# A helical minibinder for ribosomal protein bS20

The target is the small ribosomal subunit protein bS20 from an unclassified Verrucomicrobiota bacterium: MANTRSAEKQARGAVRRRAVNTVVKKAVKTSEKTIRTLVKAGKKDEAAKLLSKFQSDIDRAAKKGVVHKNKASRQKARVAALLKTTK

The starting binder has 94 residues: SDEEMEELVETIVEILEKDPSEEVRERALSIVAEIAGLSEAKRRFLRRAFRLLAEAIEDGDLRDVSEVAFAMEIPLSGPLSDEEIEEMIEALSQ

Structure prediction before any mutation:
């Protein structure tokens, strides 16, 4: 039987990692929504300032395994396309 | 409120007393310097996030320390509304 203290540490870690993953995913999703809103409002300069942070955040999330790399790539491409579309 | 600000400061002081890495220490001090300008939602979020950070430090899990610090950074520097921050507080409580 595993050490009770070791098992408790592993369980805390699993809960902690799940919470972190959820926060990161929500933050990235919300950041994308904000960029879409700014572009729709004609505020492309403000949206462009957020694009760099968004790409950095989602790249870091993908490296840590929070977001699958293929999903991260699709999200980055989708958001970047928003700033290229001017009508 | 004053009470929520004091609770956050107490949590940050507890982290600093654990002799954390330079990265964690600098992050904690930066937040203290900005604490009066944070919304109440952000203060509540940070209090819960710092509790997870303290737990990761006590467990000696350096990767988790880094990941919690990352999770704290994203909502603070992003364009998130207080309502969106509250949703993240709920996630940290599960």
């Amino acid at each position: 039987m595993a050490n009770t203290r070791s098992a408790e540490k592993q369980a805390r870690g699993a809960v902690r990692r799940r919470a972190v993953n959820t926060v990161v995913k929500k933050a990235v999703k919300t950041s994308e929504k904000t960029i879409r809103t700014l572009v729709k409002a004609g505020k492309k300069d403000e949206a462009a300032k957020l694009l760099s942070k968004f790409q950095s955040d989602i790249d870091r999330a993908a490296k840590k395994g929070v977001v699958h790399k293929n999903k991260a790539s699709r999200q980055k491409a989708r958001v970047a396309a928003l700033l290229k579309t001017t009508k | 409120s004053d009470e929520e600000m004091e609770e956050l400061v107490e949590t940050i002081v507890e982290i600093l007393e654990k002799d954390p890495s330079e990265e964690v220490r600098e992050r904690a001090l930066s937040i203290v310097a900005e604490i009066a300008g944070l919304s109440e939602a952000k203060r509540r979020f940070l209090r819960r996030a710092f509790r997870l950070l303290a737990e990761a430090i006590e467990d000696g899990d350096l990767r988790d320390v880094s990941e919690v610090a990352f999770a704290m950074e994203i909502p603070l520097s992003g364009p998130l509304s207080d309502e969106e921050i509250e949703e993240m507080i709920e996630a940290l409580s599960q």

The site is mostly helical. On the target, Lys9, Arg12, Arg16 and Arg17 form a basic patch, which leads into a largely nonpolar strip around Val20, Val23, Val24 and Ala27. Beside the strip lie the charged target residues Lys53, Asp57, Arg60 and Lys64. The binder meets this surface with its third, fourth and fifth helices and their connecting loops.

All structures and binding outcomes here come from computation, not measurement. Each variant carries one or more swaps in the binder and is compared with the parent, the best design up to that point.

## 1. Isoleucine 74 to threonine

With threonine in place of isoleucine 74, predicted affinity falls. In the binder's fourth helix, Ile74 packs against the target's Val24, Ala27 and Asp57, whereas threonine keeps only Ala27. The smaller, more polar side chain probably leaves this spot underfilled. Farther off, the binder's Asp61 loses its salt bridge to the target's Arg16. Isoleucine stays.

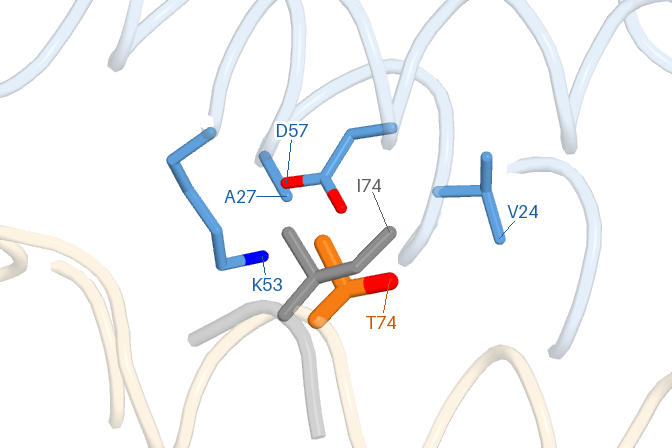
Isoleucine 74 to threonine near the target's Val24, Ala27 and Asp57, with the old side chain gray, the new one orange and target residues blue. Throughout, dashed lines are the polar contacts of just the one model drawn; a bond that most other predictions lack is treated as absent in the text.

## 2. Leucine 52 to phenylalanine, glutamate 55 to tryptophan, isoleucine 74 to glutamate

This variant comes out far behind in the prediction, with no reliable binding pose. In the parent's third helix, Leu52 rests on the target's Arg16, while Glu55 forms a salt bridge with that arginine and lies against Arg12. The swaps remove this charge pairing and put an acid where Ile74 meets the nonpolar strip. Either could be costly, but the effects cannot be separated. None is kept.

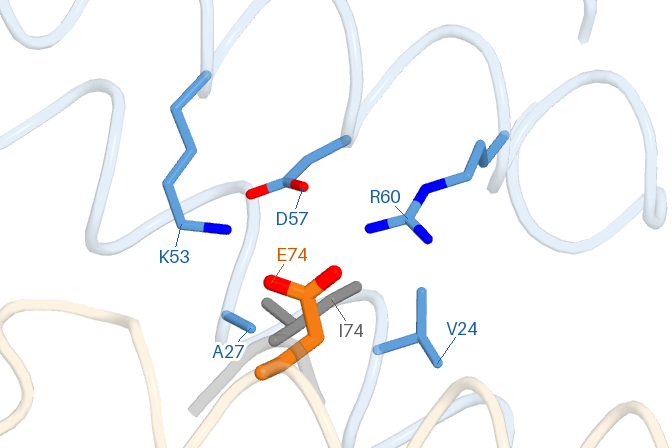
Isoleucine 74 to glutamate, with the target's Val24, Ala27, Asp57 and Arg60.

## 3. Alanine 91 to isoleucine

Swapping alanine 91 for isoleucine raises predicted affinity. From the fifth helix, alanine packs only on the target's Thr22, but isoleucine also reaches Ala19 and Val23. Covering more nonpolar surface plausibly outweighs a lost contact between the binder's Ala71 and the target's Val20. This variant becomes the parent.

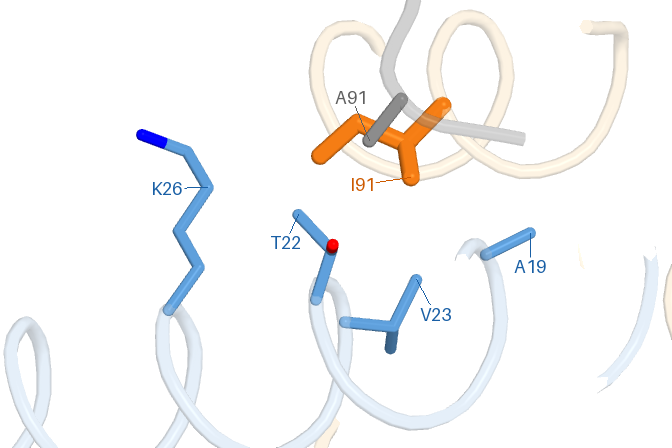
Alanine 91 to isoleucine beside the target's Ala19, Thr22 and Val23.

## 4. Glycine 78 to threonine

Threonine at position 78 leaves the prediction about level. The loop glycine only grazes the target's Lys53. Threonine also brushes Ala27, Ser31 and Asp57 without settling against any of them, so the extra atoms seem to add little. The parent is retained.

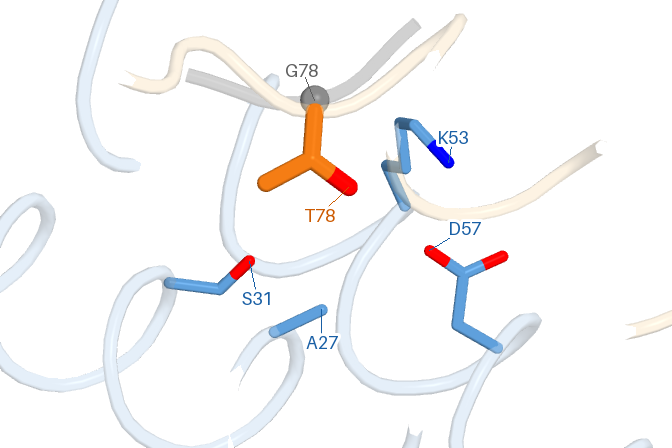
Glycine 78 to threonine among the target's Ala27, Ser31, Lys53 and Asp57.

## 5. Glutamate 67 to leucine, valine 68 to isoleucine, glycine 78 to threonine

Predicted affinity falls steeply with these swaps, and the complex cannot be modelled with confidence. In the parent's fourth helix, Glu67 skims the target's Arg17, Val20, Asn21 and Lys64, and Val68 packs on Arg16. Since Thr78 is harmless alone, suspicion rests on the helix swaps or on the combination. The variant is discarded.

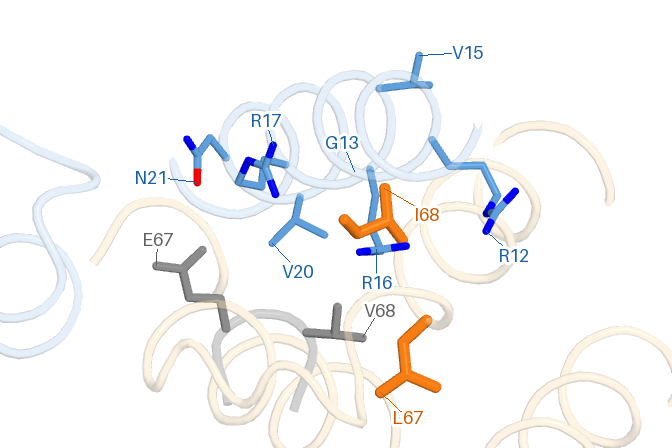
Valine 68 to isoleucine and glutamate 67 to leucine, laid onto the parent's pose near the target's Arg16, Arg17, Val20 and Asn21.

## 6. Glutamate 14 to serine

Changing glutamate 14 to serine makes no appreciable difference to predicted affinity. The position lies in the binder's first helix, where neither side chain has a lasting contact with the target. The swap is not kept.

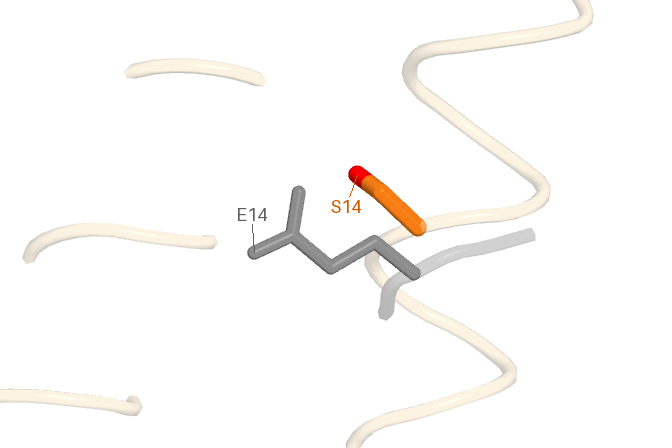
Glutamate 14 to serine, with no target residue near enough to draw.

## 7. Alanine 56 to lysine, glutamate 84 to aspartate, isoleucine 91 to valine

Together these swaps put the variant far behind in the prediction. Val91 keeps the partners that Ile91 has, while the shortened Asp84 loosens its hold on the target's Thr30. Lys56 packs on the target's Arg16 as alanine does, but brings a positive charge up to it.

Nearby, the binder's Asp64 loses both packing and its salt bridge with Arg16, and Glu55 slips off the target's Arg12. Repulsion in the basic patch is a reasonable inference, although the lysine is not tested alone. The parent stands.

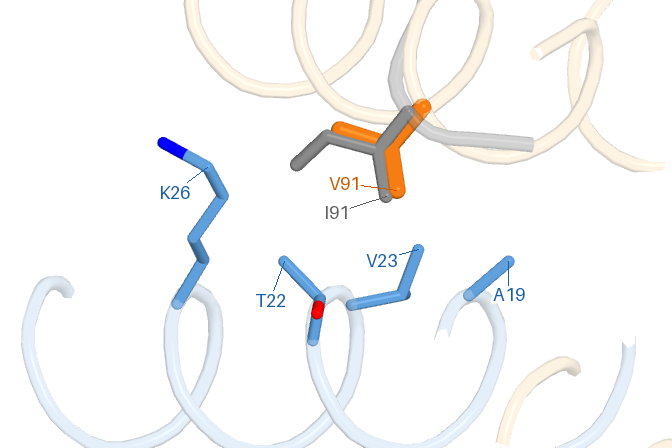
Isoleucine 91 to valine against the target's Ala19, Thr22 and Val23.

## 8. Glutamate 73 to valine

Predicted affinity drops when valine replaces glutamate 73. This fourth-helix glutamate forms a salt bridge with the target's Arg60, and the short, uncharged valine makes only glancing contact with Arg60 and Asp57. The binder's neighbouring Ile74 also comes away from the target's Val24. The charge pair appears to be useful, and Glu73 remains.

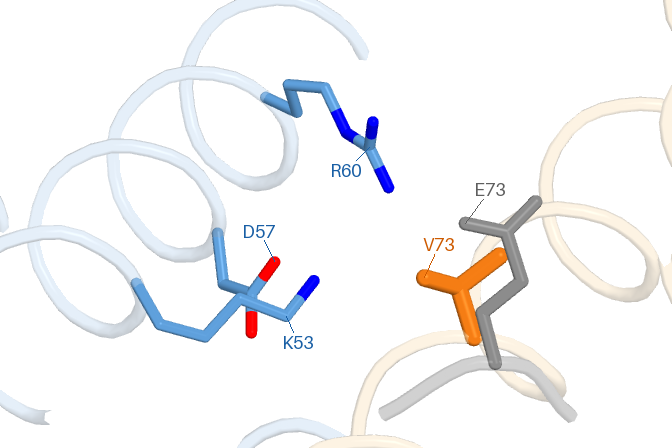
Glutamate 73 to valine near the target's Asp57 and Arg60.

## 9. Serine 66 to tyrosine

The variant with tyrosine at position 66 comes out behind in the prediction. Ser66, in the fourth helix, hydrogen-bonds to the target's Lys64, which tyrosine hardly contacts. Tyrosine also has a hydroxyl, but carries it much farther from the backbone, probably too far to make the same bond. Serine is retained.

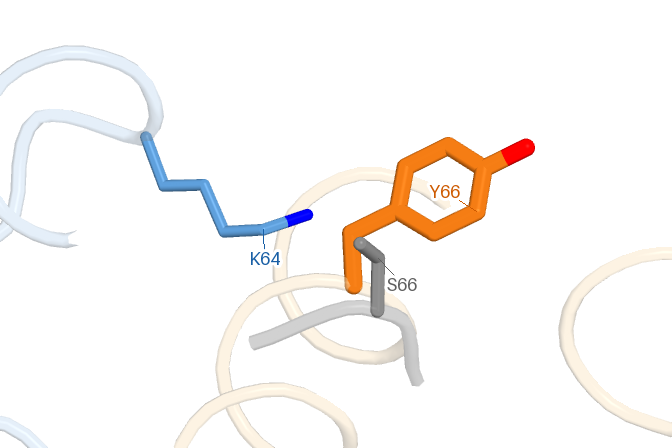
Serine 66 to tyrosine beside the target's Lys64.

## 10. Leucine 52 to aspartate, aspartate 64 to glycine, methionine 88 to tyrosine

A large fall in predicted affinity follows these swaps. Asp52 only brushes the target's Arg16, where leucine packs. Gly64 gives up the aspartate's packing and salt bridges with Arg16 and Arg17. In the fifth helix, Tyr88 keeps the target's Val23 but trades Lys26 and Ala27 for Thr22.

Contacts shift elsewhere too: the binder gains a hydrogen bond to the target's Thr30 but loses those to Lys9 and Lys53. Removing Asp64 is a likely contributor, though no swap is isolated. All are dropped.

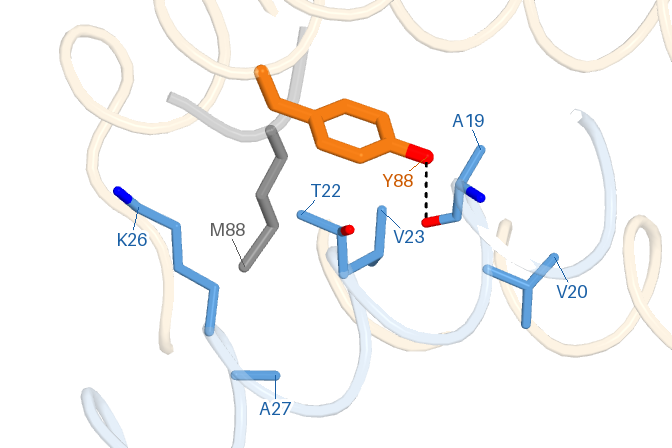
Methionine 88 to tyrosine, with the target's Thr22, Val23, Lys26 and Ala27.

## 11. Arginine 27 to alanine, glutamate 34 to serine, methionine 88 to leucine

This combination comes out ahead in the prediction. Binder positions 27 and 34, in the second helix, have no persistent target contact before or after. Leu88 packs on the target's Val23 and Lys26 but lacks methionine's contact with Ala27, and the binder's Asp64 stops packing on the target's Arg16. The contacts do not explain the gain, and no one swap can be credited. All three pass into the new parent.

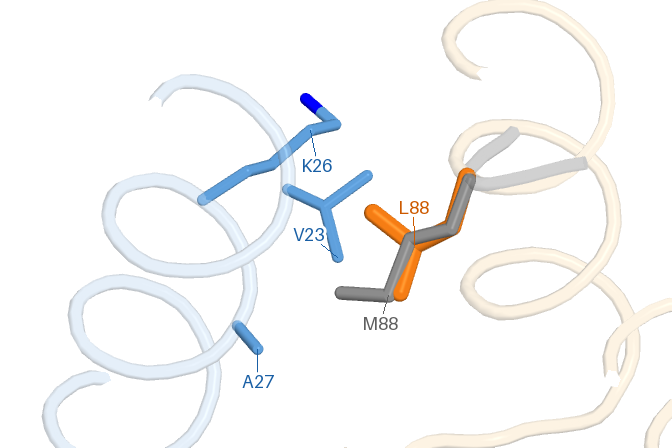
Methionine 88 to leucine near the target's Val23, Lys26 and Ala27.

## 12. Glutamate 67 to leucine

Predicted affinity rises with leucine in place of glutamate 67. Where glutamate merely skims the surface, leucine packs on the target's Val20 and Lys64, and the binder's Asp64 regains its packing on the target's Arg16. Lysine has a long hydrocarbon stem, so a nonpolar partner can suit both it and the valine.

The same swap is part of variant 5, whose poor showing now points to Ile68 or the combination, although the parent differs. Leu67 is carried forward.

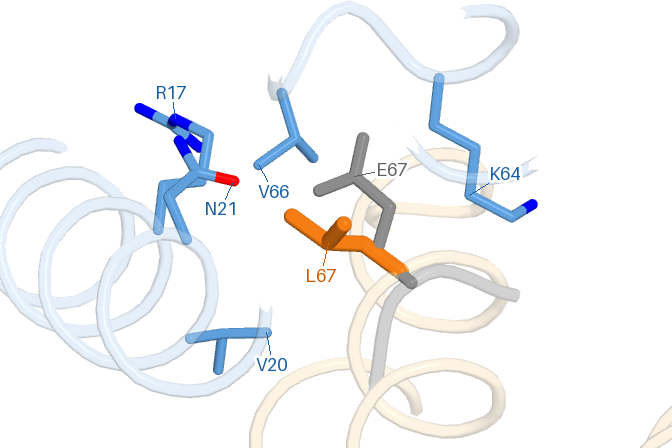
Glutamate 67 to leucine near the target's Val20, Asn21 and Lys64.

## 13. Serine 66 to tryptophan

Tryptophan at position 66 lowers predicted affinity. Like tyrosine, it forfeits serine's hydrogen bond to the target's Lys64 and offers only a light touch in return. Both results suggest that a short polar group serves better here than an aromatic ring. Serine stays.

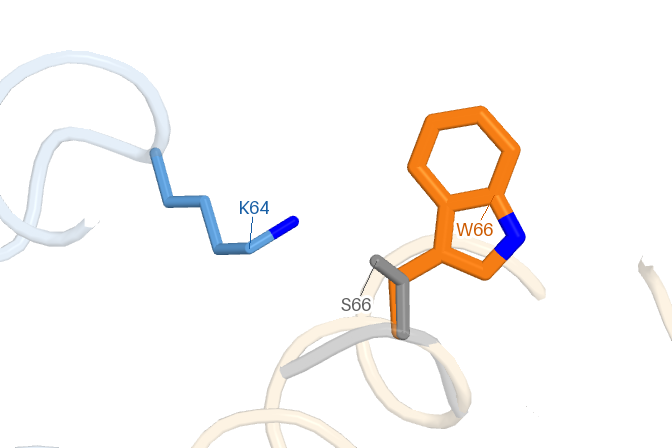
Serine 66 to tryptophan beside the target's Lys64.

## 14. Isoleucine 74 to tryptophan

Replacing isoleucine 74 with tryptophan leaves the variant far behind in the prediction. The ring keeps the target's Ala27 and Asp57 and reaches Val28, but loses Val24, as threonine does. A broad, rigid ring probably fits poorly in the space that isoleucine fills. The swap is set aside.

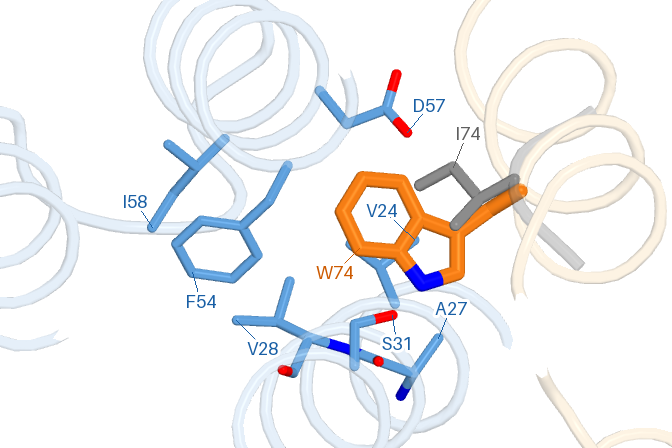
Isoleucine 74 to tryptophan among the target's Val24, Ala27, Val28 and Asp57.

## 15. Glutamate 7 to alanine

The prediction holds steady when glutamate 7 becomes alanine. Like position 14, this first-helix position stays clear of the target with either side chain. The parent is unchanged.

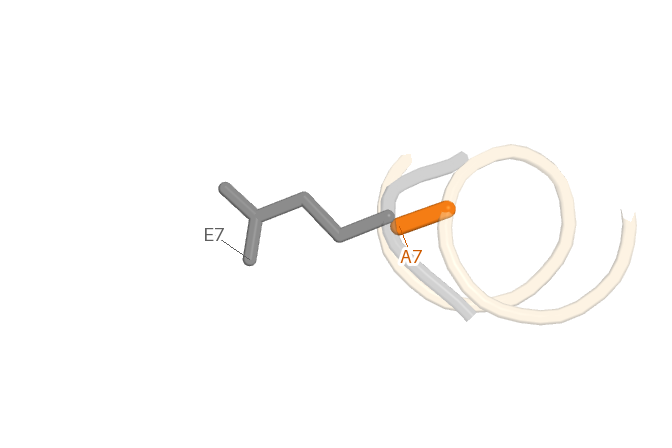
Glutamate 7 to alanine, with no target residue within drawing range.

## 16. Isoleucine 74 to leucine

Leucine at position 74 comes out about even with the parent in the prediction. It packs on the same target residues, Val24, Ala27 and Asp57. Taken with threonine and tryptophan, this suggests that size and nonpolar character matter more than the exact branching. Isoleucine is kept.

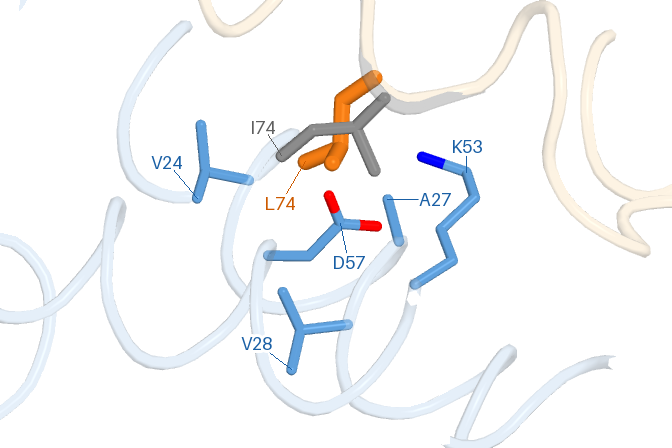
Isoleucine 74 to leucine against the target's Val24, Ala27 and Asp57.

## 17. Glycine 78 to threonine

On the current parent, threonine for glycine 78 again leaves predicted affinity essentially unchanged. This time it hydrogen-bonds to the target's Lys53, but the binder's adjacent Pro79 loses its packing on the target's Ser31 and Thr34. Gain and loss may cancel. Glycine remains.

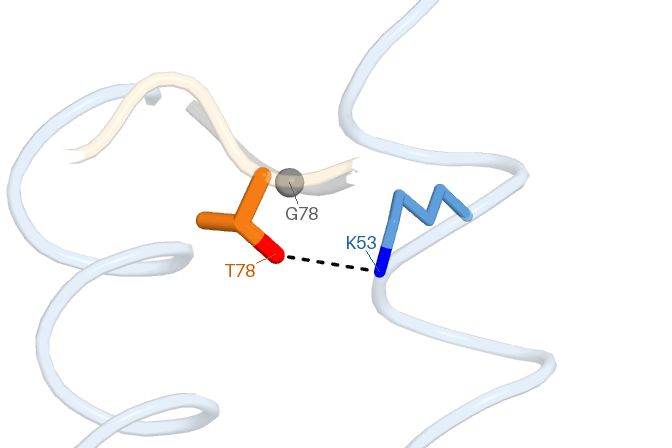
Glycine 78 to threonine next to the target's Lys53.

## 18. Serine 77 to threonine

Swapping serine 77 for threonine has little effect on predicted affinity. At this end of the fourth helix, both side chains pack on the target's Lys53 and hydrogen-bond to it. The added methyl group finds no new partner, and serine is retained.

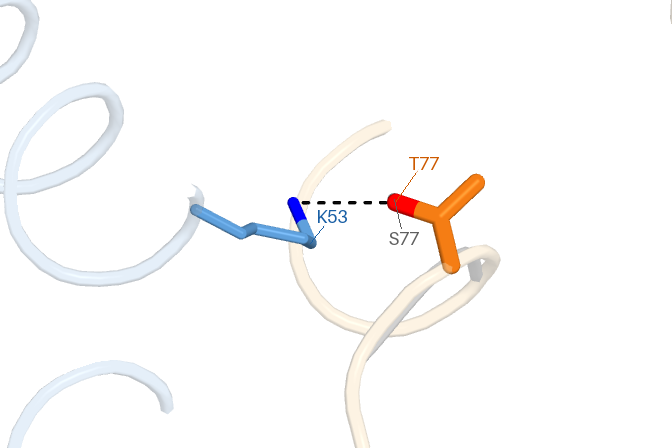
Serine 77 to threonine next to the target's Lys53.

## 19. Aspartate 59 to tryptophan, isoleucine 74 to histidine, leucine 88 to tryptophan

With these swaps predicted affinity falls sharply, and no dependable pose emerges. In the parent's third helix, Asp59 forms salt bridges with the target's Arg12 and Arg16, and engages Lys9 through packing and a backbone hydrogen bond. The variant removes that charge and sets rings at positions 74 and 88, where aliphatic side chains meet the nonpolar strip. The blame cannot be apportioned, and the parent stands.

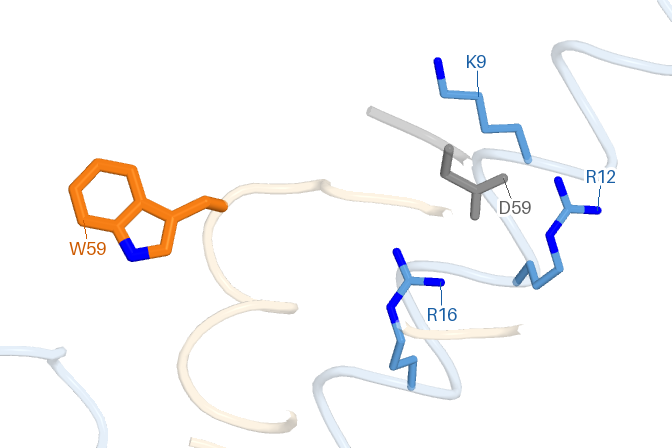
Aspartate 59 to tryptophan, laid onto the parent's pose near the target's Lys9, Arg12 and Arg16.

## The resulting design

The best design is variant 12: SDEEMEELVETIVEILEKDPSEEVREAALSIVASIAGLSEAKRRFLRRAFRLLAEAIEDGDLRDVSLVAFAMEIPLSGPLSDEEIEELIEILSQ

It differs from the start by Ala27, Ser34, Leu67, Leu88 and Ile91. It comes out far ahead of the start in the prediction, with a confidently modelled interface.

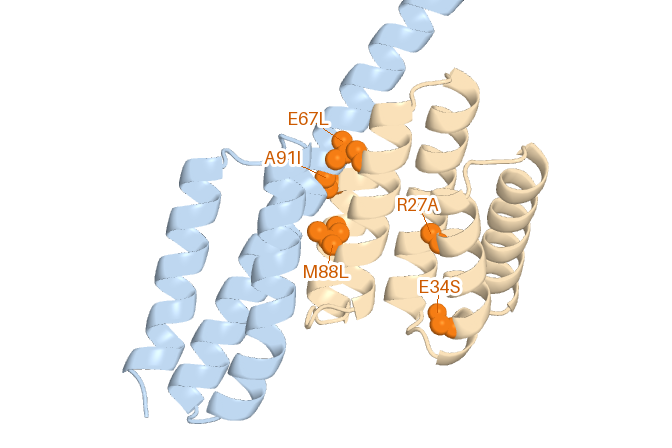
The final complex, with the target pale blue, the binder pale orange and side chains that differ from the start as orange spheres.

## What this target wants from a binder

Along the target's nonpolar strip, the predictions favor medium-sized aliphatic side chains. The binder's Ile91 covers Ala19, Thr22 and Val23, and its Leu67 lies on Val20 and Lys64; each raises predicted affinity as a single swap. Position 74 takes isoleucine or leucine against the target's Val24 and Ala27. The binder's Phe45, Phe70, Leu88 and Leu92 complete the modelled packing.

At the basic patch, the predictions favor keeping the binder's acidic Glu55, Asp59, Asp61 and Asp64 opposite the target's Arg12, Arg16 and Arg17, though the evidence comes from contacts and combined swaps. Along the flank, they favor Glu73 facing the target's Arg60, Ser66 facing Lys64, and serine or threonine at position 77 facing Lys53.

The predictions disfavor a small polar or very bulky residue at binder position 74, an aromatic ring at 66, and loss of the acid at 73. Less certainly, they argue against removing acids or adding a positive charge near the target's Arg16. The swaps tried at binder positions 7, 14 and 78 offer no predicted gain.